Interviewer: The target is an AraC-family transcriptional regulator from Sphingobacteriaceae, possibly just one domain of it: MLKAAKILEEQMTQKFPGVNALATSVQVSPSKLKRDFKKEHGLTPLEYFRTRQIIYITGMLNGRQKTIKELAMMLGFKKISAFSVWYRKISGTDII

The starting design is an 88-residue minibinder: MSREEKVLKELEAIAKLTGESPEELKADVMEVYEAYKSGDVEKLYEIHRRLVRKYKNIPSKDAIRVMRFLGVDAYVLGEMIRREAAAQ

Predicted complex (target, then binder):
């Protein structure tokens, strides 16, 4: 499952690719991916992806490396408000 | 409740959850905080991989809570820790 984790790390600025697509990329069944990924990392592929996004997004905002608009656009949100709602949901805190 | 009071309350909850001392958790906080201050993205990614490995054997819900705390609250708690150290 190291290949799957590397793909998620490389794509963390994009939407979650989905379990089926990720499984295809690493040439295993979705069932095998889910089982082996959680055994190796203690997290589902989505959980791994989200926790990495939280650390990145929070770091860029607190370090003033990127604006809210830049992060929203990078992650594929059409509106800053939609990004803010989503970030609060995954992080438990407001960015503004 | 102030943001700082919420962060201190969560630190206590996380310590009980993981069995770590608040001092052990504060060391991780400071590492994340310093990476945030420097804008060192590669360090943030290394810390994430290390935290995933560190909490591999607790329920994933709890591991996510810890990583959310360390990721989200480290700037606030890091500033509080620095102020306290300077006052002594």
């Amino acid at each position: 499952m190291l290949k799957a984790a590397k793909i998620l790390e490389e794509q963390m600025t994009q939407k979650f690719p989905g379990v089926n697509a990720l499984a295809t990329s690493v040439q295993v069944s979705p069932s095998k991916l889910k089982r082996d990924f959680k055994k190796e990392h203690g997290l589902t592929p989505l959980e791994y992806f989200r926790t990495r996004q939280i650390i990145y997004i929070t770091g860029m905002l607190n370090g003033r490396q990127k604006t809210i608009k830049e992060l929203a656009m990078m992650l594929g949100f059409k509106k800053i408000s939609a990004f803010s709602v989503w970030y609060r949901k995954i992080s438990g805190t407001d960015i503004i | 409740m102030s943001r700082e009071e919420k962060v201190l309350k969560e630190l206590e909850a996380i310590a009980k959850l993981t069995g770590e001392s608040p001092e052990e958790l504060k060391a991780d906080v400071m590492e994340v905080y310093e990476a945030y201050k420097s804008g060192d993205v590669e360090k943030l990614y290394e810390i994430h991989r290390r935290l995933v490995r560190k909490y591999k054997n607790i329920p994933s819900k709890d591991a996510i809570r810890v990583m959310r705390f360390l990721g989200v609250d480290a700037y606030v708690l890091g500033e509080m820790i620095r102020r306290e150290a300077a006052a002594q």

Where do they meet?

Designer: Every structure and outcome here is computed, not measured. Binder helix 3 lies across target Y48, T51, R52, I55 and Y56, with helix 2 beside target T58 and G59. Helix 4 runs from target L43 and E47 toward the loop carrying T93.

Interviewer: Step 1 makes two binder mutations, V52G in helix 3 and R68K in helix 4. What happens?

Designer: The pair is predicted to bind worse, so the start remains the working design. Lysine keeps arginine's hydrogen bond to the target's I90 backbone, but glycine gives up valine's packing against target H41, L43 and Y48. That loss is the likelier cause, though neither mutation is isolated.

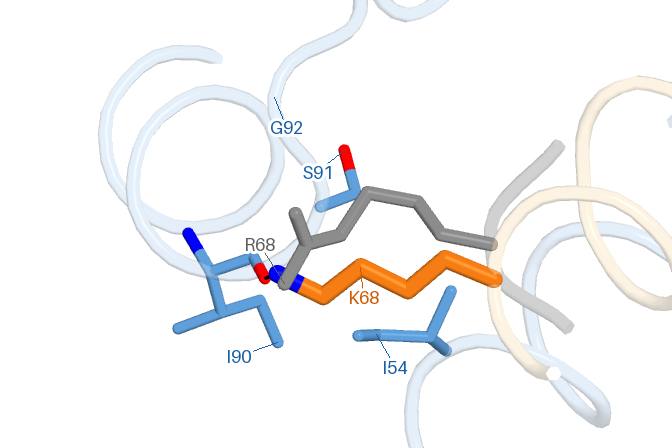
R68K beside target I54, I90, S91 and G92, with the old side chain gray, the new one orange and target residues blue. The close-ups each come from a single predicted structure, whose polar contacts are dashed; the text follows the consensus of the predictions, so the two can differ.

Interviewer: Step 2 pairs R3H in helix 1 with S60M in helix 4.

Designer: It underperforms badly in silico. Serine had a hydrogen bond to target E47, while arginine only grazed target T93. The variant cannot be placed reliably on the target, so there are no new contacts to explain the drop.

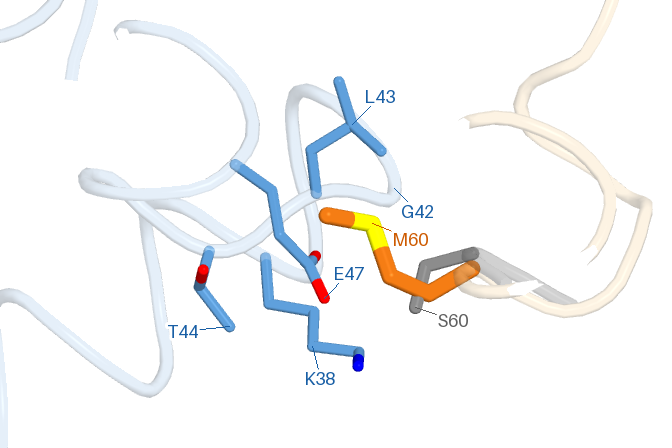
S60M laid onto the earlier design's pose, near target K38, G42, L43 and E47.

Interviewer: And S60V alone, in step 3?

Designer: Predicted binding is weaker. Valine has no hydroxyl to bond with target E47, and binder I64 loses contact with target T51. This spot seems to suit a small polar side chain.

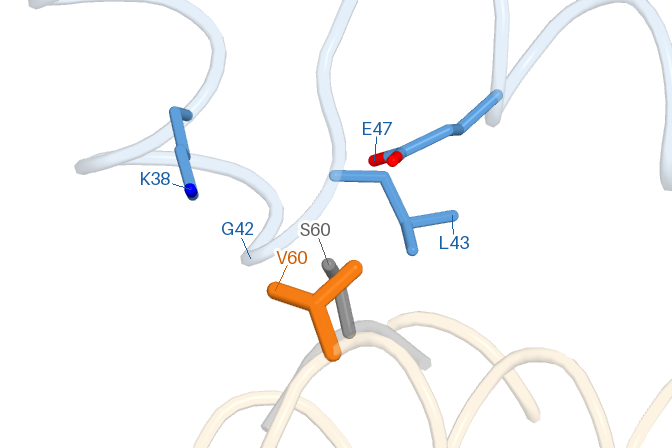
S60V near target K38, G42, L43 and E47.

Interviewer: Step 4 is K6R, in helix 1.

Designer: It is predicted to be tolerated, with about the same result, and is not kept. Neither side chain touches the target steadily, though binder S60 loses its bond to target E47.

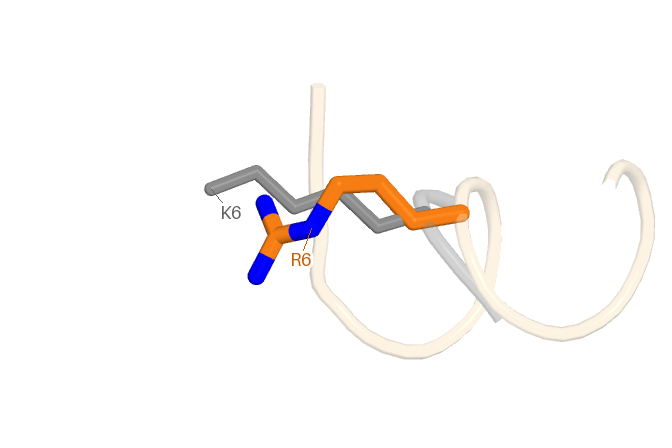
K6R, with no target residue close enough to draw.

Interviewer: Step 5 combines K6R with Y45L in helix 3 and V72G in helix 4.

Designer: This is predicted to bind better and becomes the working design. Leucine keeps tyrosine's contacts with target M12 and R52, drops Y56, and bonds to R52 through its backbone. Glycine gives up most contact with target T93, while the neighbouring binder G71 gains a backbone hydrogen bond to target T58. Binder R3 and K56 also gain bonds, to target T93 and the E40 backbone respectively. Smaller side chains may let the helices settle closer, but no single mutation can take the credit.

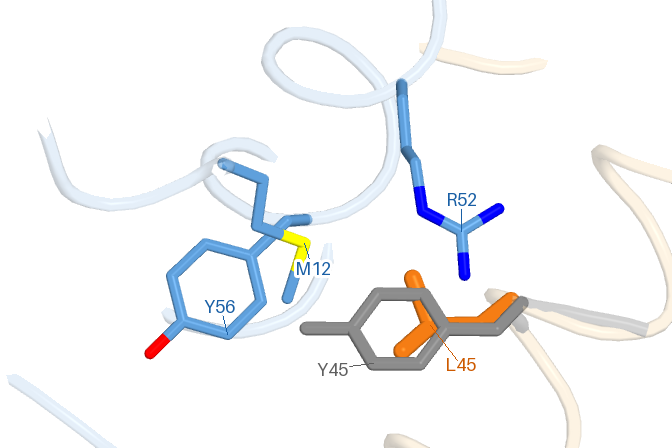
Y45L beside target M12, R52 and Y56.

Interviewer: What about step 6, R68W and Y75E, both in helix 4?

Designer: Together they are predicted to be damaging. Tryptophan keeps the bond to the target's I90 backbone and adds packing there, but glutamate largely loses tyrosine's contact with target N62, and binder V41 leaves target M60. Those losses may outweigh the gain.

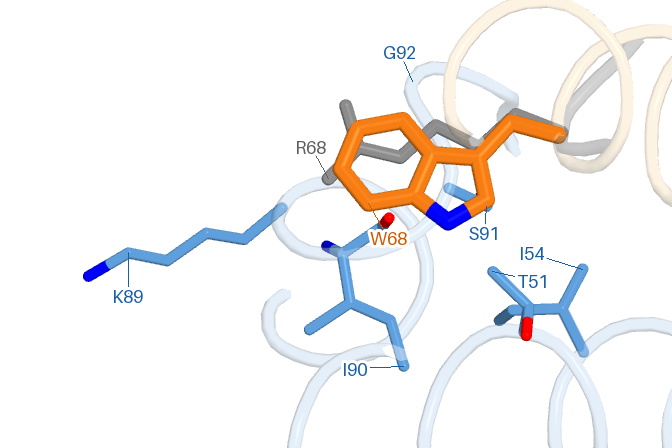
R68W near target T51, I54, I90 and S91.

Interviewer: Step 7 tries S60K with R68T.

Designer: That variant is predicted to bind more weakly. Lysine forms a salt bridge with target E47 but also approaches the positive target K38. Threonine touches target I54 and S91 yet loses the I90 backbone bond. Either the repulsion or the missing bond could be responsible.

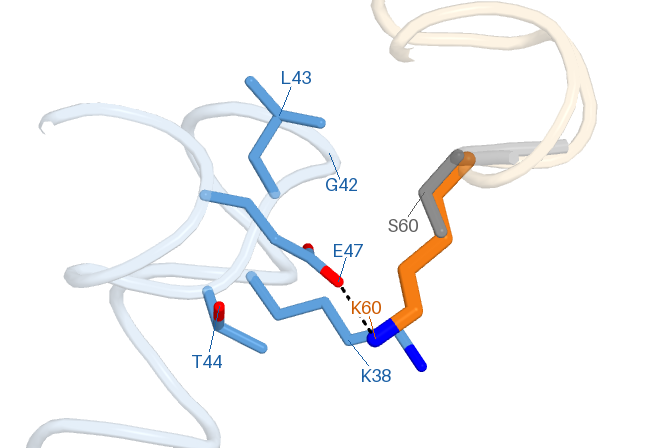
S60K near target K38, L43 and E47.

Interviewer: Step 8 is A63L, also in helix 4.

Designer: It underperforms in silico. Leucine reaches target G42 and L43, where alanine made no steady contact, but binder K56 loses target E40 and binder I64 loses target T51. The extra bulk probably disturbs its neighbours' fit.

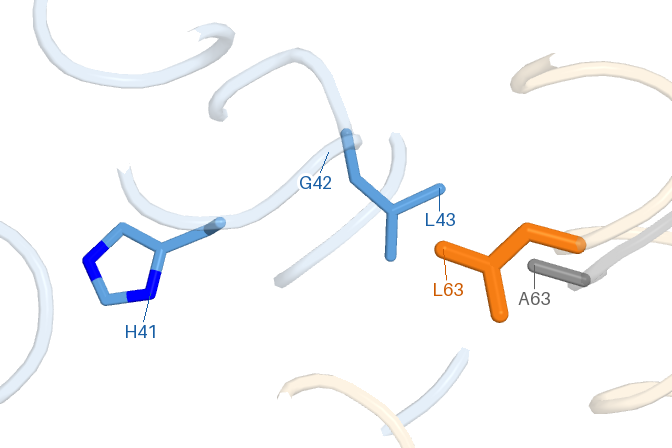
A63L beside target H41, G42 and L43.

Interviewer: Step 9 brings L44A in helix 3 and G71A in helix 4.

Designer: The pair outperforms the working design in silico, and both are carried forward. Position 44 mostly withdraws from target I55, while position 71 trades its backbone bond to target T58 for packing against I54 and I55. Binder Y36 also reaches target I55, and binder R6 bonds to target T93. The hydrophobic patch may be better covered this way, and alanine generally favors a helix more than glycine does, but the two effects cannot be separated.

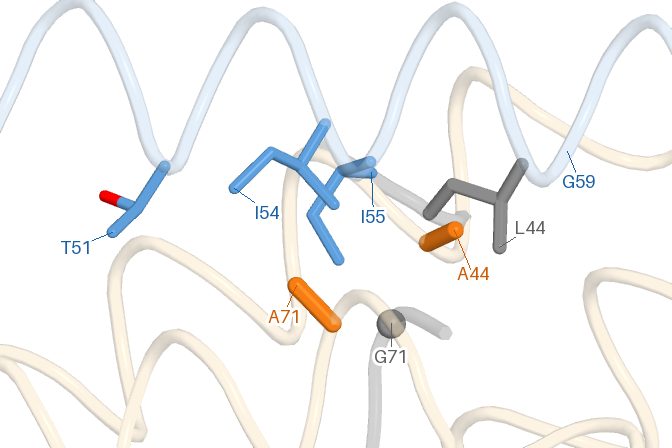
G71A and L44A around target T51, I54, I55 and G59.

Interviewer: How does step 10, R3H with G72N, fare?

Designer: It is predicted to bind worse. Asparagine adds a hydrogen bond to target Y87, but histidine loses arginine's bonds to target T93 and the backbone of D94 and I96. Binder R6 lets go of T93 too. One new bond apparently cannot replace that hold on the target's tail.

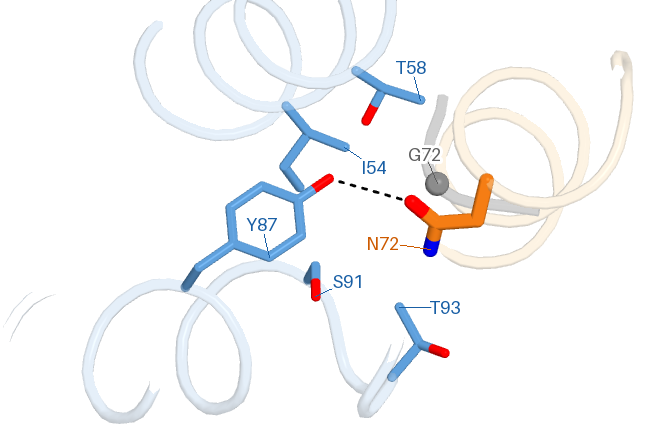
G72N near target I54, T58, Y87 and T93.

Interviewer: Step 11 changes position 45 again, with L45K.

Designer: Predicted binding is far weaker. Lysine keeps the contacts with target R52 but loses leucine's packing against M12 and I55, and binder V41 loses target Y56 and G59. A positive charge probably fits poorly on a hydrophobic patch next to an arginine.

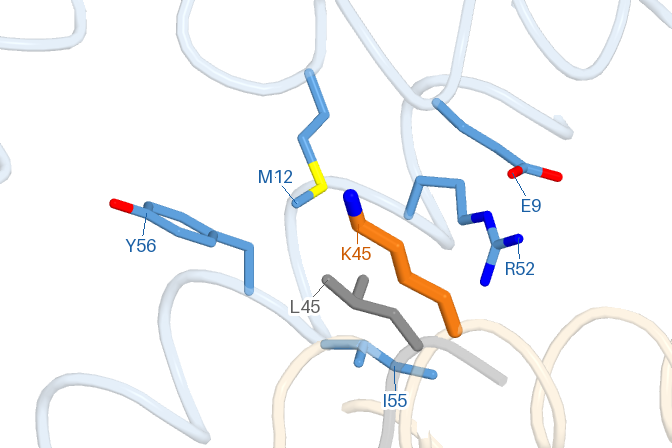
L45K among target E9, M12, R52, I55 and Y56.

Interviewer: Step 12 combines H48D in helix 3 with S60Q and A63L.

Designer: The combination is predicted to be damaging. Histidine lay against target Y48, T51, R52 and I55, hydrogen bonding to T51 and R52, whereas aspartate keeps only I55. Glutamine and leucine make new contacts around target L43 and T51, and the binder shifts. Losing histidine's network is a plausible cause, though A63L already underperformed alone.

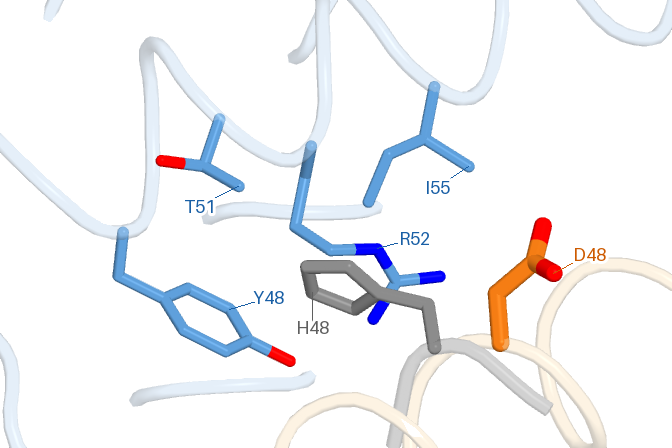
H48D beside target Y48, T51, R52 and I55.

Interviewer: Step 13 is M80I, in helix 4.

Designer: It is predicted to bind more tightly and joins the working design. Neither residue has a steady contact with the target, so the contacts do not explain the gain.

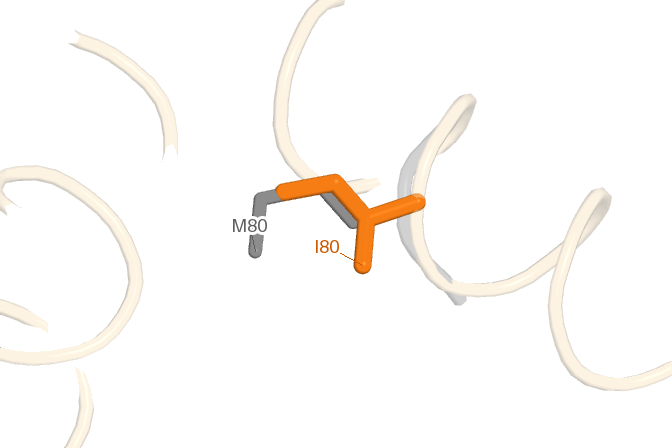
M80I, with no target residue near enough to show.

Interviewer: Step 14 makes I64L and D73H in that same helix.

Designer: They underperform in silico. Leucine keeps isoleucine's contact with target E47 but loses L43. Histidine still rests against target T93 but lacks aspartate's hydrogen bond to it, and binder R3 loses its bond to the target's D94 backbone. Either mutation could contribute.

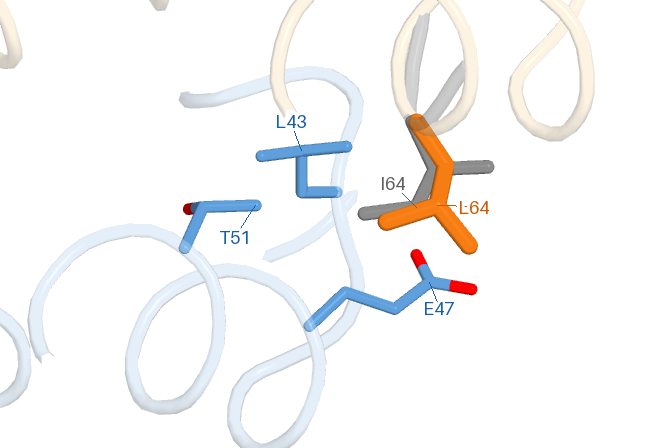
I64L near target L43, E47 and T51.

Interviewer: And D73H by itself, in step 15?

Designer: It is also predicted to bind worse. The same bonds to target T93 and D94 disappear, so those losses do not require I64L. Aspartate may both grip the loop and help position binder R3.

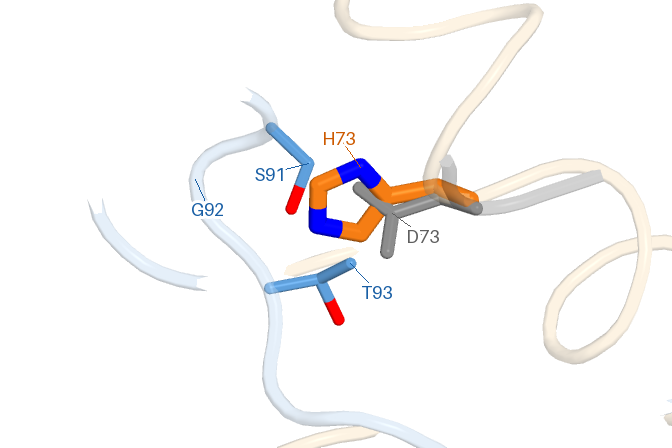
D73H beside target S91, G92 and T93.

Interviewer: Step 16 puts A63L together with D73H.

Designer: That is predicted to be severely damaging. The T93 and D94 bonds go again, and as leucine meets target G42 and L43, binder K56 loses target H41. Each mutation was unfavorable alone, and their costs seem to accumulate.

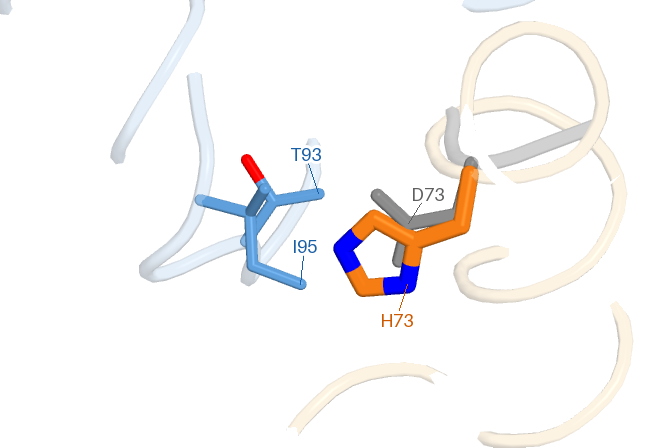
D73H near target T93 and I95.

Interviewer: Step 17 combines D73H with K9E in helix 1 and S38K in helix 2.

Designer: This is predicted to bind far more weakly and is not kept. Histidine again loses the bond to target T93. Binder positions 9 and 38 have no steady target contact before or after, so the contacts leave the larger drop unexplained.

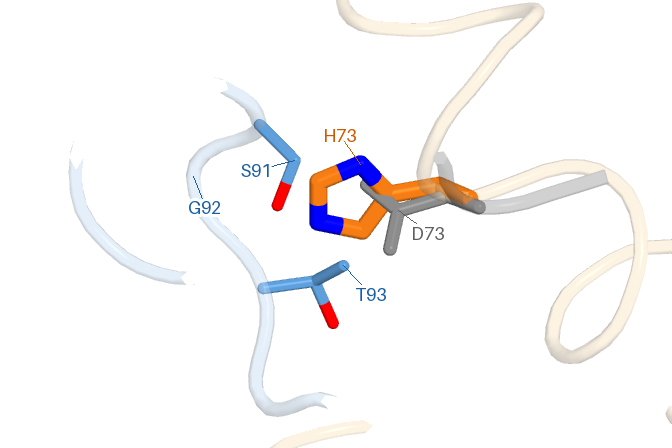
D73H with target S91, G92 and T93.

Interviewer: Which design comes out best overall?

Designer: The one from step 13, carrying K6R, L44A, Y45L, G71A, V72G and M80I. It is predicted to bind far better than the start, with a confidently modelled interface: MSREERVLKELEAIAKLTGESPEELKADVMEVYEAYKSGDVEKALEIHRRLVRKYKNIPSKDAIRVMRFLAGDAYVLGEIIRREAAAQ

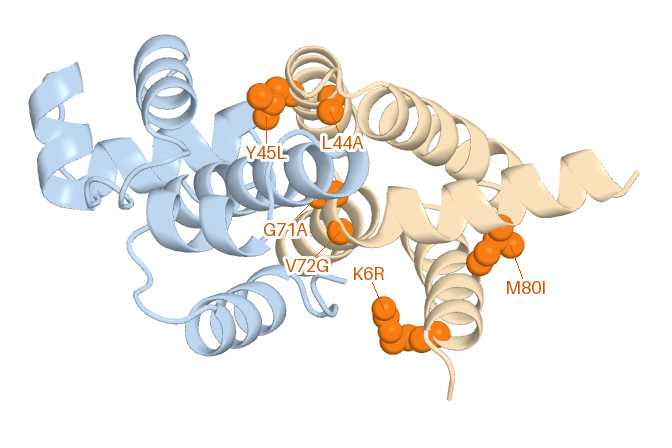
The whole final complex, with the target pale blue, the binder pale orange and side chains that differ from the start as orange spheres.

Interviewer: So what does this target want from a binder?

Designer: The predictions favor a closely fitted hydrophobic centre. Binder Y36, V41, L45 and A71 cover the target surface around I55, while binder V52 and I64 cover target L43. Binder H48 supplies both packing and hydrogen bonds at target T51 and R52.

At the edges, they favor polar partners: binder R3, R6 and D73 for the target's tail from T93 onward, binder R68 for the target's I90 backbone, and binder R49 for target E9. Binder position 60 appears to prefer a small serine, although only valine was compared with it alone.

They disfavor lysine at binder position 45, leucine at 63 and histidine at 73, and, less certainly, glycine at 52 or aspartate at 48. Larger side chains often add a contact while costing others nearby, so the predictions favor mutations that preserve the fit of the whole interface.